# Mutating a nanobody against an ArsR-type protein

The target is an ArsR-type helix-turn-helix domain protein from Bacillota, and the binder is a nanobody.

Target sequence: MLEGVKIEALSRLFKVFGEPTRIKILWALNVHELCVLDICEVLDMTKSAVSHQLSTLKEAKLVKSRREGKEVYYSLDDEHVKEIFETGIVHVSHRCREGEKE

Starting binder: QVQLVESGGGLVQPGGSLRLSCAASGIDIEYRLVGWYRQAPGKQRELVARSLTDYITNYADSVKGRFTISRDNDKSTVYLQMNSLKPEDTAVYYCNIKEFYRYRRPSKSSWGQGTQVTVSS

This is the structural model for those sequences.
């Protein structure tokens, strides 16, 4: 099963995941690779707030970045992060309340 | 090649409703940031609503609870349902769709020509 180090790492991962602003950023990045200014526009947030959140997310290995020209673009770190996020959405969605989706 | 055509504006009494449509051609609106902006005479264009997904949507404080942005990806159409209209909602309403940067393709915003909404008794 999980070793003690893996238990702590998994716990930390979900604590970082479990903040609403970080969830919104992860959701936007699930749709498209974005630079800081794009994220600011999409989420109506300040540049400093977005940069701070991205630093936390990157440290937690939830997002990755790449430089292209003058800009730095962010995306979800890997397919596992995408799967975790999408599975969480399905779980909290109203699938047992069919007919109320929209 | 991208063209956005707004429709559905008009004259309405206070408390009334209108539904604006924005037909997009030359672009797939799925995964795009779509929005509605408005400009009253003598004022700067301001955000009304913008949406990346059904779950990532922002409204100006002045329209929250009264306006709803939505889209139909299959029809390449963006909507703005406007309820409980007030005289201060009088403006030209513009549709906007933003394409984010992709490898060697710069980001680009496309705008419609606007549709007049007038709320007057």
């Amino acid at each position: 099963m999980l070793e003690g180090v893996k238990i702590e790492a998994l716990s930390r991962l979900f604590k970082v995941f479990g903040e609403p602003t970080r969830i919104k950023i992860l959701w936007a990045l699930n749709v498209h690779e974005l630079c800081v200014l794009d994220i600011c526009e999409v989420l109506d947030m300040t540049k400093s707030a977005v940069s701070h959140q991205l630093s936390t997310l990157k440290e937690a290995k939830l997002v990755k970045s790449r430089r292209e020209g003058k800009e730095v673009y962010y995306s979800l770190d890997d397919e596992h992060v995408k799967e975790i996020f999408e599975t969480g959405i399905v779980h909290v969605s109203h699938r047992c309340r069919e007919g109320e989706k929209e | 090649q991208v063209q956005l055509v707004e429709s559905g504006g008009g004259l309405v009494q206070p408390g009334g409703s209108l539904r604006l449509s924005c037909a997009a051609s030359g672009i797939d609106i799925e995964y795009r940031l779509v929005g509605w902006y408005r400009q009253a005479p003598g004022k700067q264009r301001e955000l009304v609503a913008r949406s990346l997904t059904d779950y990532i949507t922002n409204y100006a404080d002045s329209v929250k609870g009264r306006f709803t942005i939505s889209r139909d990806n299959d029809k390449s159409t963006v909507y703005l349902q406007m309820n409980s209209l007030k005289p201060e909602d009088t403006a030209v309403y513009y549709c906007n769709i933003k394409e984010f940067y992709r490898y060697r393709r710069p980001s680009k915003s496309s705008w419609g020509q606007g549709t007049q909404v007038t709320v007057s008794s």

The binder's CDR2 loop lies against the target's helical residues Trp27, Ala28, Val31 and Val42, with CDR1 alongside. CDR3 reaches the target's acidic Asp38 and Glu41, a loop bearing His32 and Leu34, and strand residues Glu68 and Tyr73. Numbering is sequential along each chain and follows no antibody scheme.

All structures and binding effects here are computed, not measured. Each variant is made from the best so far, called the working design.

## Leu52Pro, Tyr55Phe and Arg102Ser

Binder Leu52 rests on target Ala28, Val31 and Val42, Tyr55 meets target Trp27, and Arg102 grazes target His32. These mutations may render the binder far less potent, as modelled. No reliable complex emerges. Proline could distort CDR2, but its effect is not isolated.

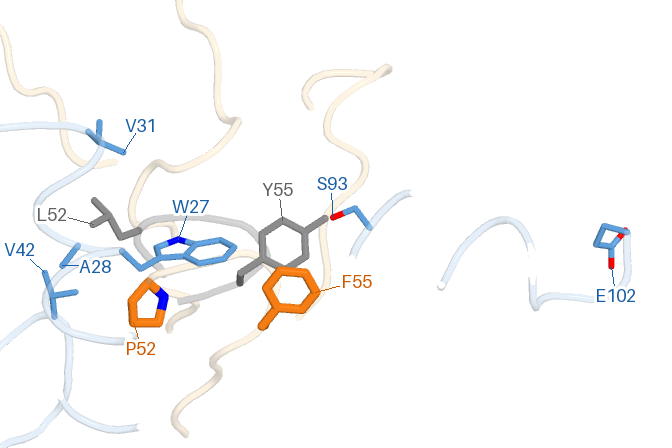
Leu52Pro and Tyr55Phe near target Trp27, Ala28, Val31 and Val42, with old side chains gray, new ones orange and target residues blue. In every panel, a dashed line is a polar contact in that particular model; some don't hold up in repeat predictions, and the text doesn't count them.

## Tyr31His, Leu33Asp and Phe100Ile

Binder Tyr31 touches target Val31, Leu33 meets target Glu41 and Val42, and Phe100 spans target His32, Leu34, Asp38 and Val42. The variant is predicted to be much the weaker binder, with no dependable placement. An aspartate near target Glu41 could introduce repulsion.

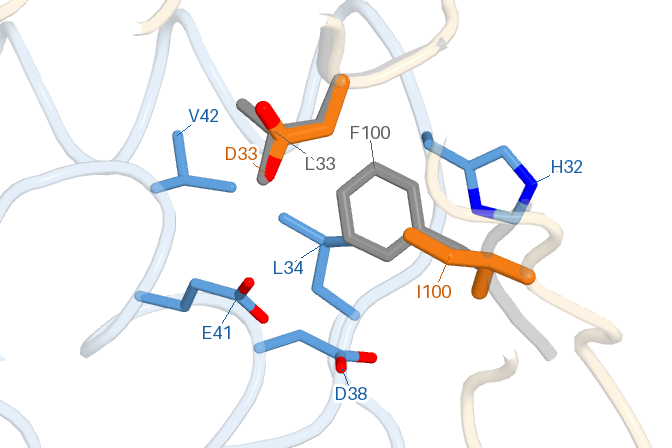
Phe100Ile and Leu33Asp, overlaid on the earlier pose, near target Leu34, Asp38, Glu41 and Val42.

## Leu33Tyr, Tyr55Asp and Arg104Thr

Binder Leu33 covers target Glu41 and Val42, Tyr55 touches target Trp27, and Arg104 brushes target Glu68. The prediction is a far weaker hit than the working design. Its orientation is unresolved; crowding at position 33 or the added negative charge could contribute.

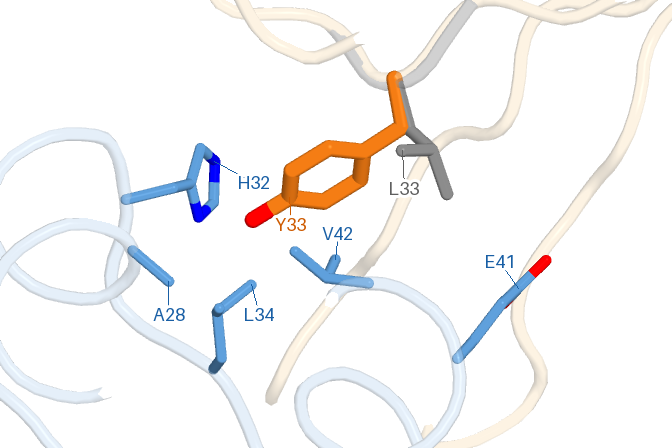
Leu33Tyr, overlaid on the earlier pose, near target Glu41 and Val42.

## Leu33Gln, Ile56Leu and Tyr101Val

Besides Leu33, this changes binder Ile56, which lies on target Trp27 and Ala28, and Tyr101, which hydrogen-bonds to target Glu68 and leans on target Tyr73. Predicted binding appears severely compromised, and no convincing complex forms. Valine lacks tyrosine's reach and hydroxyl, one possible cause.

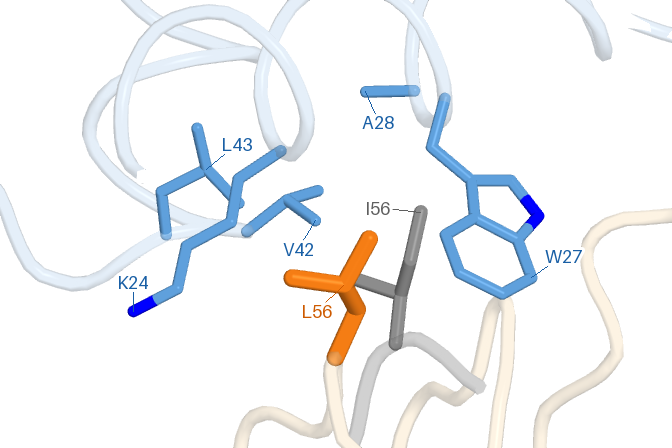
Ile56Leu near target Trp27, Ala28 and Leu43.

## Tyr31Arg, Asn58Asp and Tyr101Phe

Binder Tyr31 contacts target Val31, while Asn58 and Tyr101 hydrogen-bond to the target's Val42 backbone and Glu68, respectively. The changes may leave the binder far less potent, by prediction. Its placement is uncertain. Aspartate and phenylalanine both lack the original hydrogen-bond donors, which may matter.

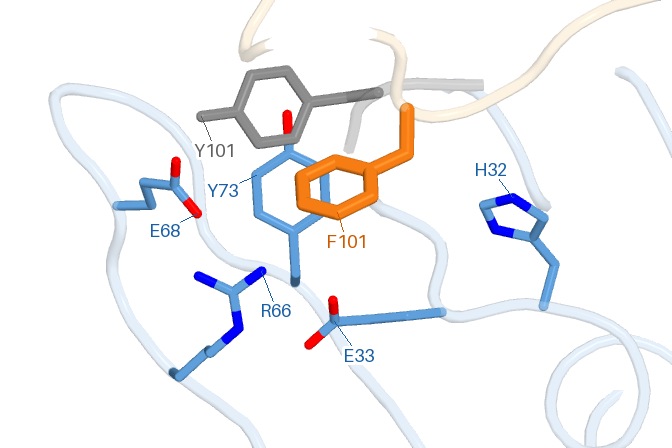
Tyr101Phe near target Glu68 and Tyr73.

## Arg50Thr, Leu52His and Arg104Tyr

Binder Arg50 hydrogen-bonds to the backbone of target Glu41, Leu52 covers the nonpolar patch around target Val42, and Arg104 skims target Glu68. This variant is computed to be much weaker, without a trustworthy pose. Threonine may be too short and histidine too polar.

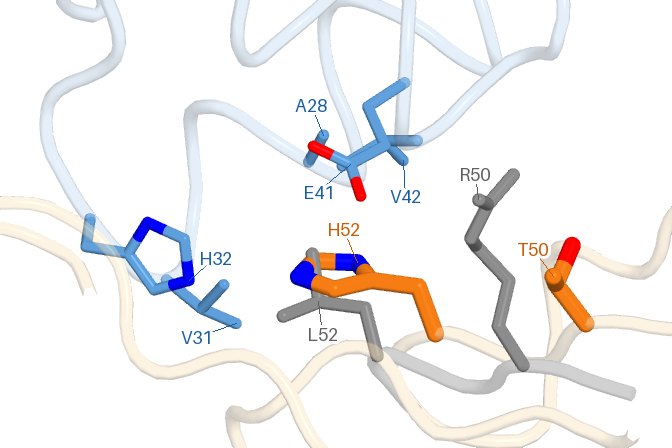
Leu52His and Arg50Thr near target Ala28, Val31, Glu41 and Val42.

## Leu52Gln, Phe100Val and Tyr101Asn

Binder Leu52 and Phe100 share target Val42, and Tyr101 reaches target Glu68 and Tyr73. The modelled result is a far weaker hit that finds no settled position. The combined loss of nonpolar surface is a plausible cause.

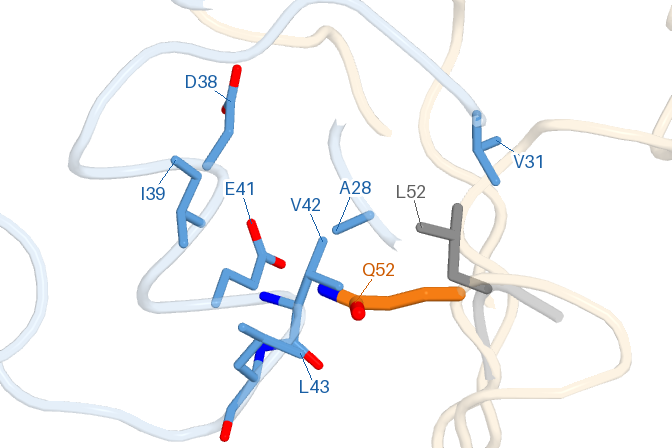
Leu52Gln, overlaid on the earlier pose, near target Ala28, Val31 and Val42.

## Tyr101Glu

Binder Tyr101 lays its ring against target Glu68 and Tyr73 and hydrogen-bonds to the former. Glutamate appears to compromise predicted binding. It only grazes target Tyr73 and loses Glu68, probably through charge repulsion and the missing ring. Binder Lys98 also loses its salt bridge to target Asp38, which gains a hydrogen bond from binder Ser107.

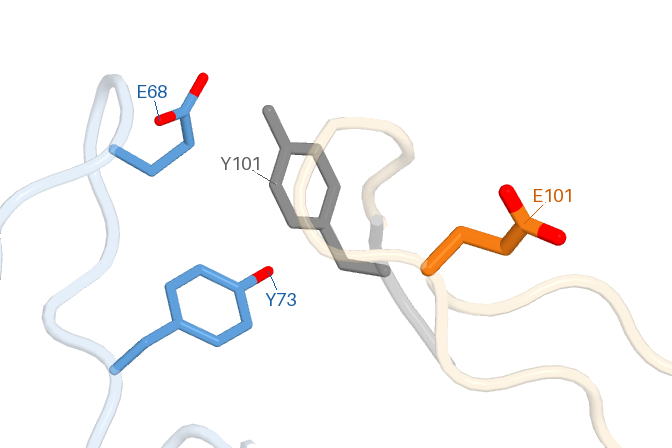
Tyr101Glu near target Glu68 and Tyr73.

## Leu52Asp, Asp54Gly and Phe100Tyr

Binder Leu52 and Phe100 both bear on target Val42, whereas Asp54 has no stable contact. These mutations may make the binder far less potent in the model. No credible complex results. Burying aspartate against nonpolar residues would be costly, though the other changes may contribute.

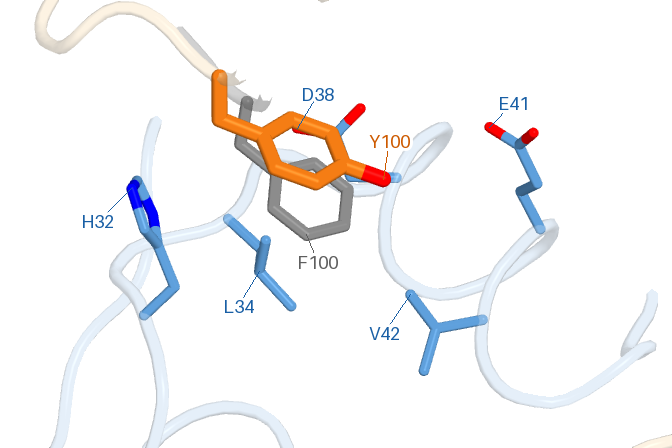
Phe100Tyr, overlaid on the earlier pose, near target His32, Leu34, Asp38 and Val42.

## Ile56Met

Binder Ile56 sits on target Trp27 and Ala28. The methionine variant is predicted to be the weaker binder. It keeps both partners and adds target Leu43, so contacts do not explain the decline. Immobilizing a more flexible side chain may carry a cost.

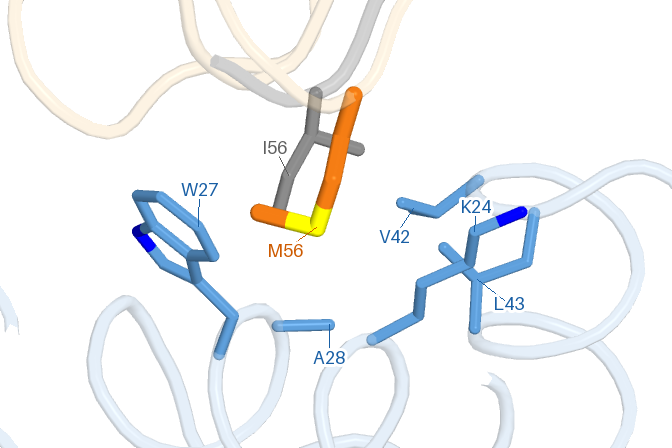
Ile56Met near target Trp27, Ala28 and Leu43.

## Phe100Met

Binder Phe100 fits among target His32, Leu34, Asp38 and Val42. With methionine, the binder is a far weaker predicted hit and cannot be placed reliably. This single change suggests that hydrophobicity is not enough and that the ring's shape matters.

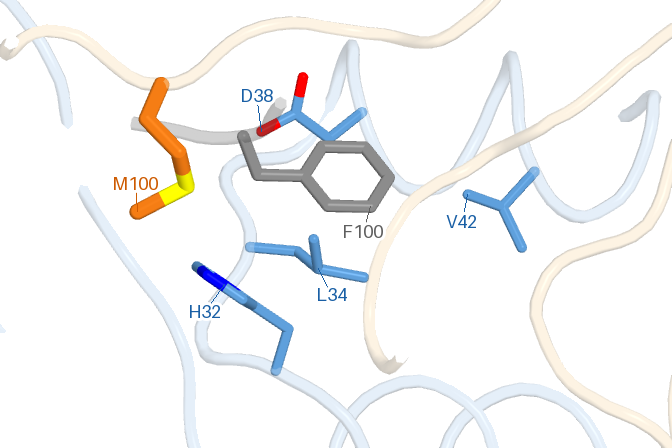
Phe100Met, overlaid on the earlier pose, near target His32, Leu34, Asp38 and Val42.

## Ser109Tyr

Binder Ser109, in CDR3, makes no lasting target contact. Tyrosine appears to boost predicted binding, and the variant becomes the working design. The new residue lies against target Glu41 and hydrogen-bonds to it, probably because it carries a hydroxyl across a gap that serine cannot span.

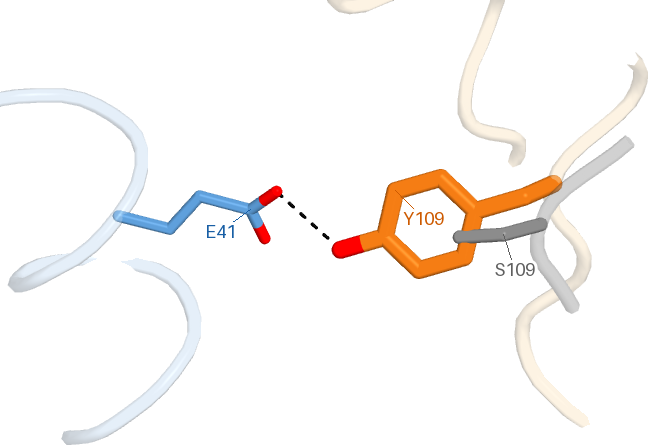
Ser109Tyr near target Glu41.

## Ile56Leu, Arg102Ser and Arg104Gly

Binder Ile56 now touches target Trp27, Ala28, Val42 and Leu43, while Arg102 and Arg104 graze target His32 and Glu68, respectively. The mutations may render the binder more potent, as predicted, and all are carried forward.

Leu56 trades target Val42 for Lys24, and Ser102 and Gly104 make no stable contacts. Better packing or the removal of long, little-used side chains could be responsible. Ile56Leu and Arg102Ser both appeared in earlier weak variants, which shows why a group's outcome cannot be assigned to each member.

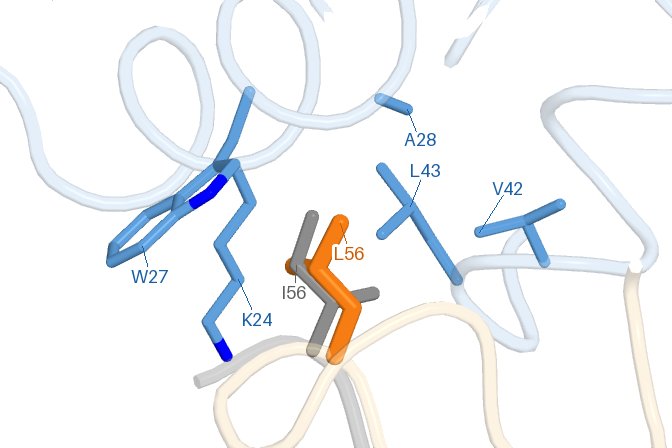
Ile56Leu near target Lys24, Trp27, Ala28 and Leu43.

## Lys98His

Binder Lys98 forms salt bridges with target Asp38 and Glu41. The histidine variant is computed to be much weaker than the working design. Shorter and mostly uncharged, histidine hardly reaches either acid, which likely explains the drop. A new salt bridge from binder Arg50 to target Glu41 and a backbone hydrogen bond from binder Tyr101 to target His32 do not compensate.

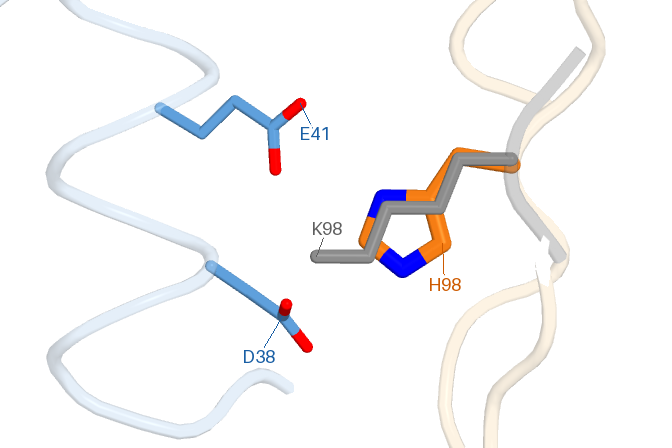
Lys98His near target Asp38 and Glu41.

## Arg50Leu, Tyr103Leu and Tyr109Leu

Binder Arg50 and Tyr109 each hydrogen-bond to target Glu41, and Tyr103 brushes target Glu68. The prediction is a far weaker hit. Leu50 merely packs against Glu41, Leu109 loses contact, and Leu103 remains marginal. Binder Asn58 and Phe100 also lose their hold on target Val42. Stripping polar partners from Glu41 is a likely cause.

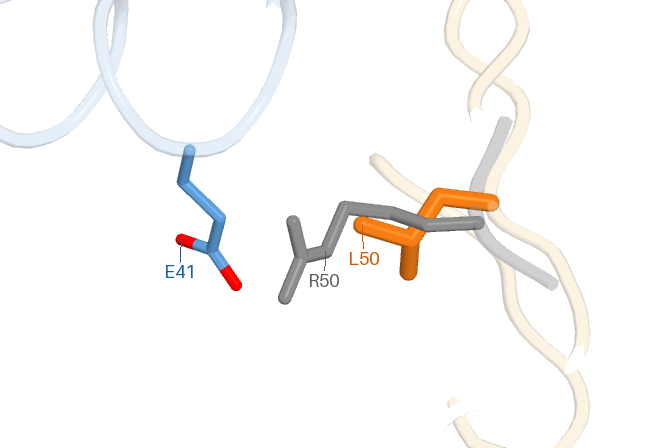
Arg50Leu near target Glu41.

## Lys98Tyr

Binder Lys98 pairs its positive charge with target Asp38 and Glu41. Tyrosine appears to compromise predicted binding severely. It touches both acids and hydrogen-bonds to Asp38, but the binder shifts. Despite new contacts elsewhere, binder Leu33 and Arg50 stop packing on target Glu41, and Leu52 leaves target Val42. As with histidine, the missing charge probably matters.

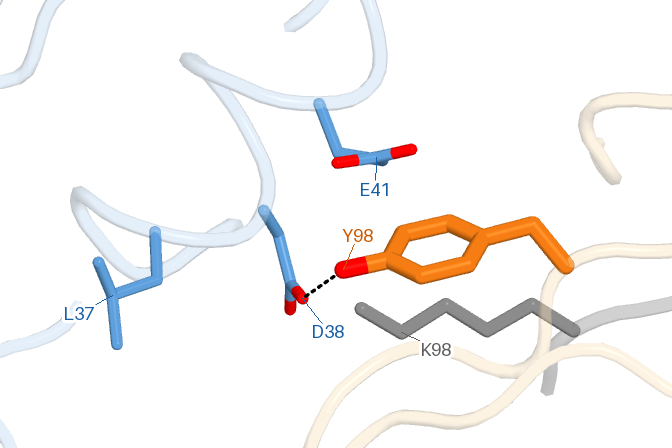
Lys98Tyr near target Asp38 and Glu41.

## Arg50Tyr

Binder Arg50 lies along target Glu41 and hydrogen-bonds to its backbone. Tyrosine may render the binder far less potent, the prediction indicates. It bonds to the backbone of target Glu41 and Val42, but binder Asn58 loses its bond to Val42 and Tyr109 stops packing on Glu41. The ring seems to disturb its neighbors while giving up a useful charge.

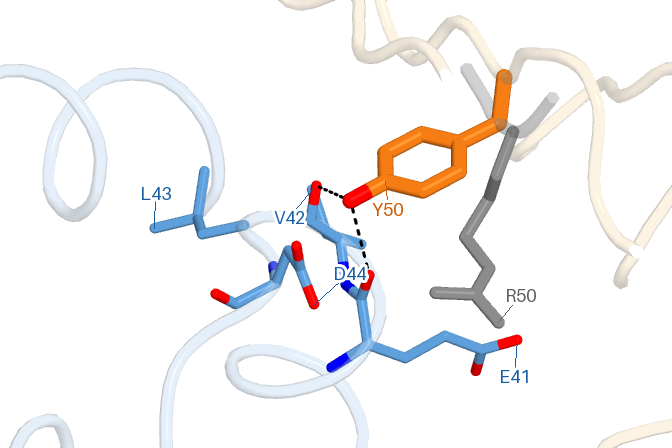
Arg50Tyr near target Glu41 and Val42.

## Tyr31Ala, Asp54Glu and Tyr55Gln

Binder Tyr31 rests on target Val31 and Tyr55 on target Trp27, while Asp54 has no regular partner. This variant is predicted to be the stronger binder and becomes the working design. Ala31 only grazes Val31, Glu54 stays free, Gln55 keeps the Trp27 contact, and binder Leu56 gains target Val42. Shedding bulky rings may let the loops settle closer, although no single mutation can be credited.

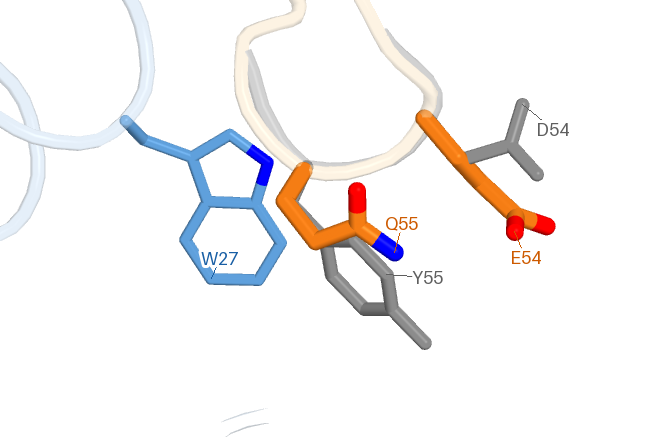
Tyr55Gln and Asp54Glu near target Trp27.

## Leu52Tyr, Thr53Arg and Phe100Tyr

Binder Leu52 covers target Ala28, Val31 and Val42, Thr53 skims target Trp27 and Val31, and Phe100 spans from target His32 to Val42. The result is a far weaker predicted hit.

Tyr52 keeps target Val42 but exchanges Ala28 and Val31 for Trp27, whose backbone bonds to Arg53. Binder Tyr100, Leu33 and Asn58 all lose target Val42, and Leu56 loses target Ala28. The larger side chains may pry open the central packing, outweighing new contacts from binder Ala31 and Ser107.

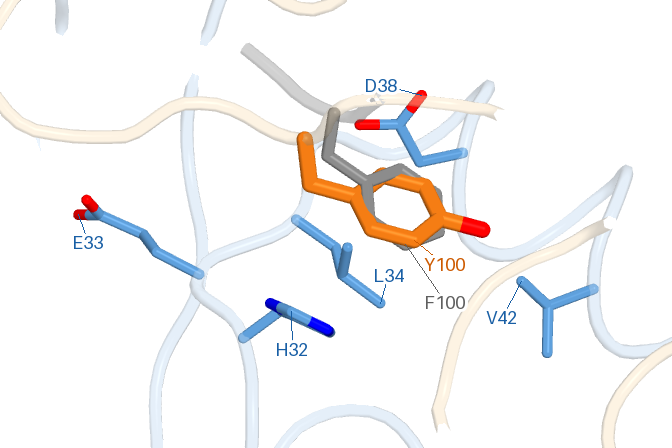
Phe100Tyr near target His32, Leu34, Asp38 and Val42.

## The final design

The best design carries Tyr31Ala, Asp54Glu, Tyr55Gln, Ile56Leu, Arg102Ser, Arg104Gly and Ser109Tyr. It is predicted to bind far better than the start, with a confidently modelled interface.

Final sequence: QVQLVESGGGLVQPGGSLRLSCAASGIDIEARLVGWYRQAPGKQRELVARSLTEQLTNYADSVKGRFTISRDNDKSTVYLQMNSLKPEDTAVYYCNIKEFYSYGRPSKYSWGQGTQVTVSS

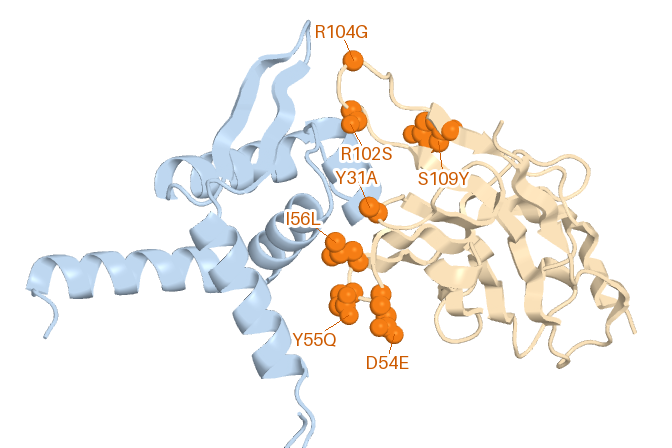
The final complex, with the target pale blue, the binder pale orange and side chains that differ from the start as orange spheres.

## What this target wants

The predictions favor close nonpolar packing around target Ala28, Val31 and Val42, supplied by binder Leu33, Leu52, Leu56 and Phe100. The evidence for the phenylalanine is direct, whereas Leu33 and Leu52 were changed only in combinations.

On the target's acidic side, they favor long, positive side chains: binder Lys98 for Asp38 and Glu41, and Arg50 for Glu41. Binder Tyr109 and Tyr101 add rings and hydrogen bonds at target Glu41 and Glu68, respectively, and binder Asn58 holds the target's Val42 backbone. Binder positions 31, 54, 55, 102 and 104 appear more tolerant.

The predictions argue against removing the charges at binder positions 50 and 98, placing acids opposite the target's acids, and putting polar or oversized groups in the central patch. An added contact is of little use if it dislodges its neighbors.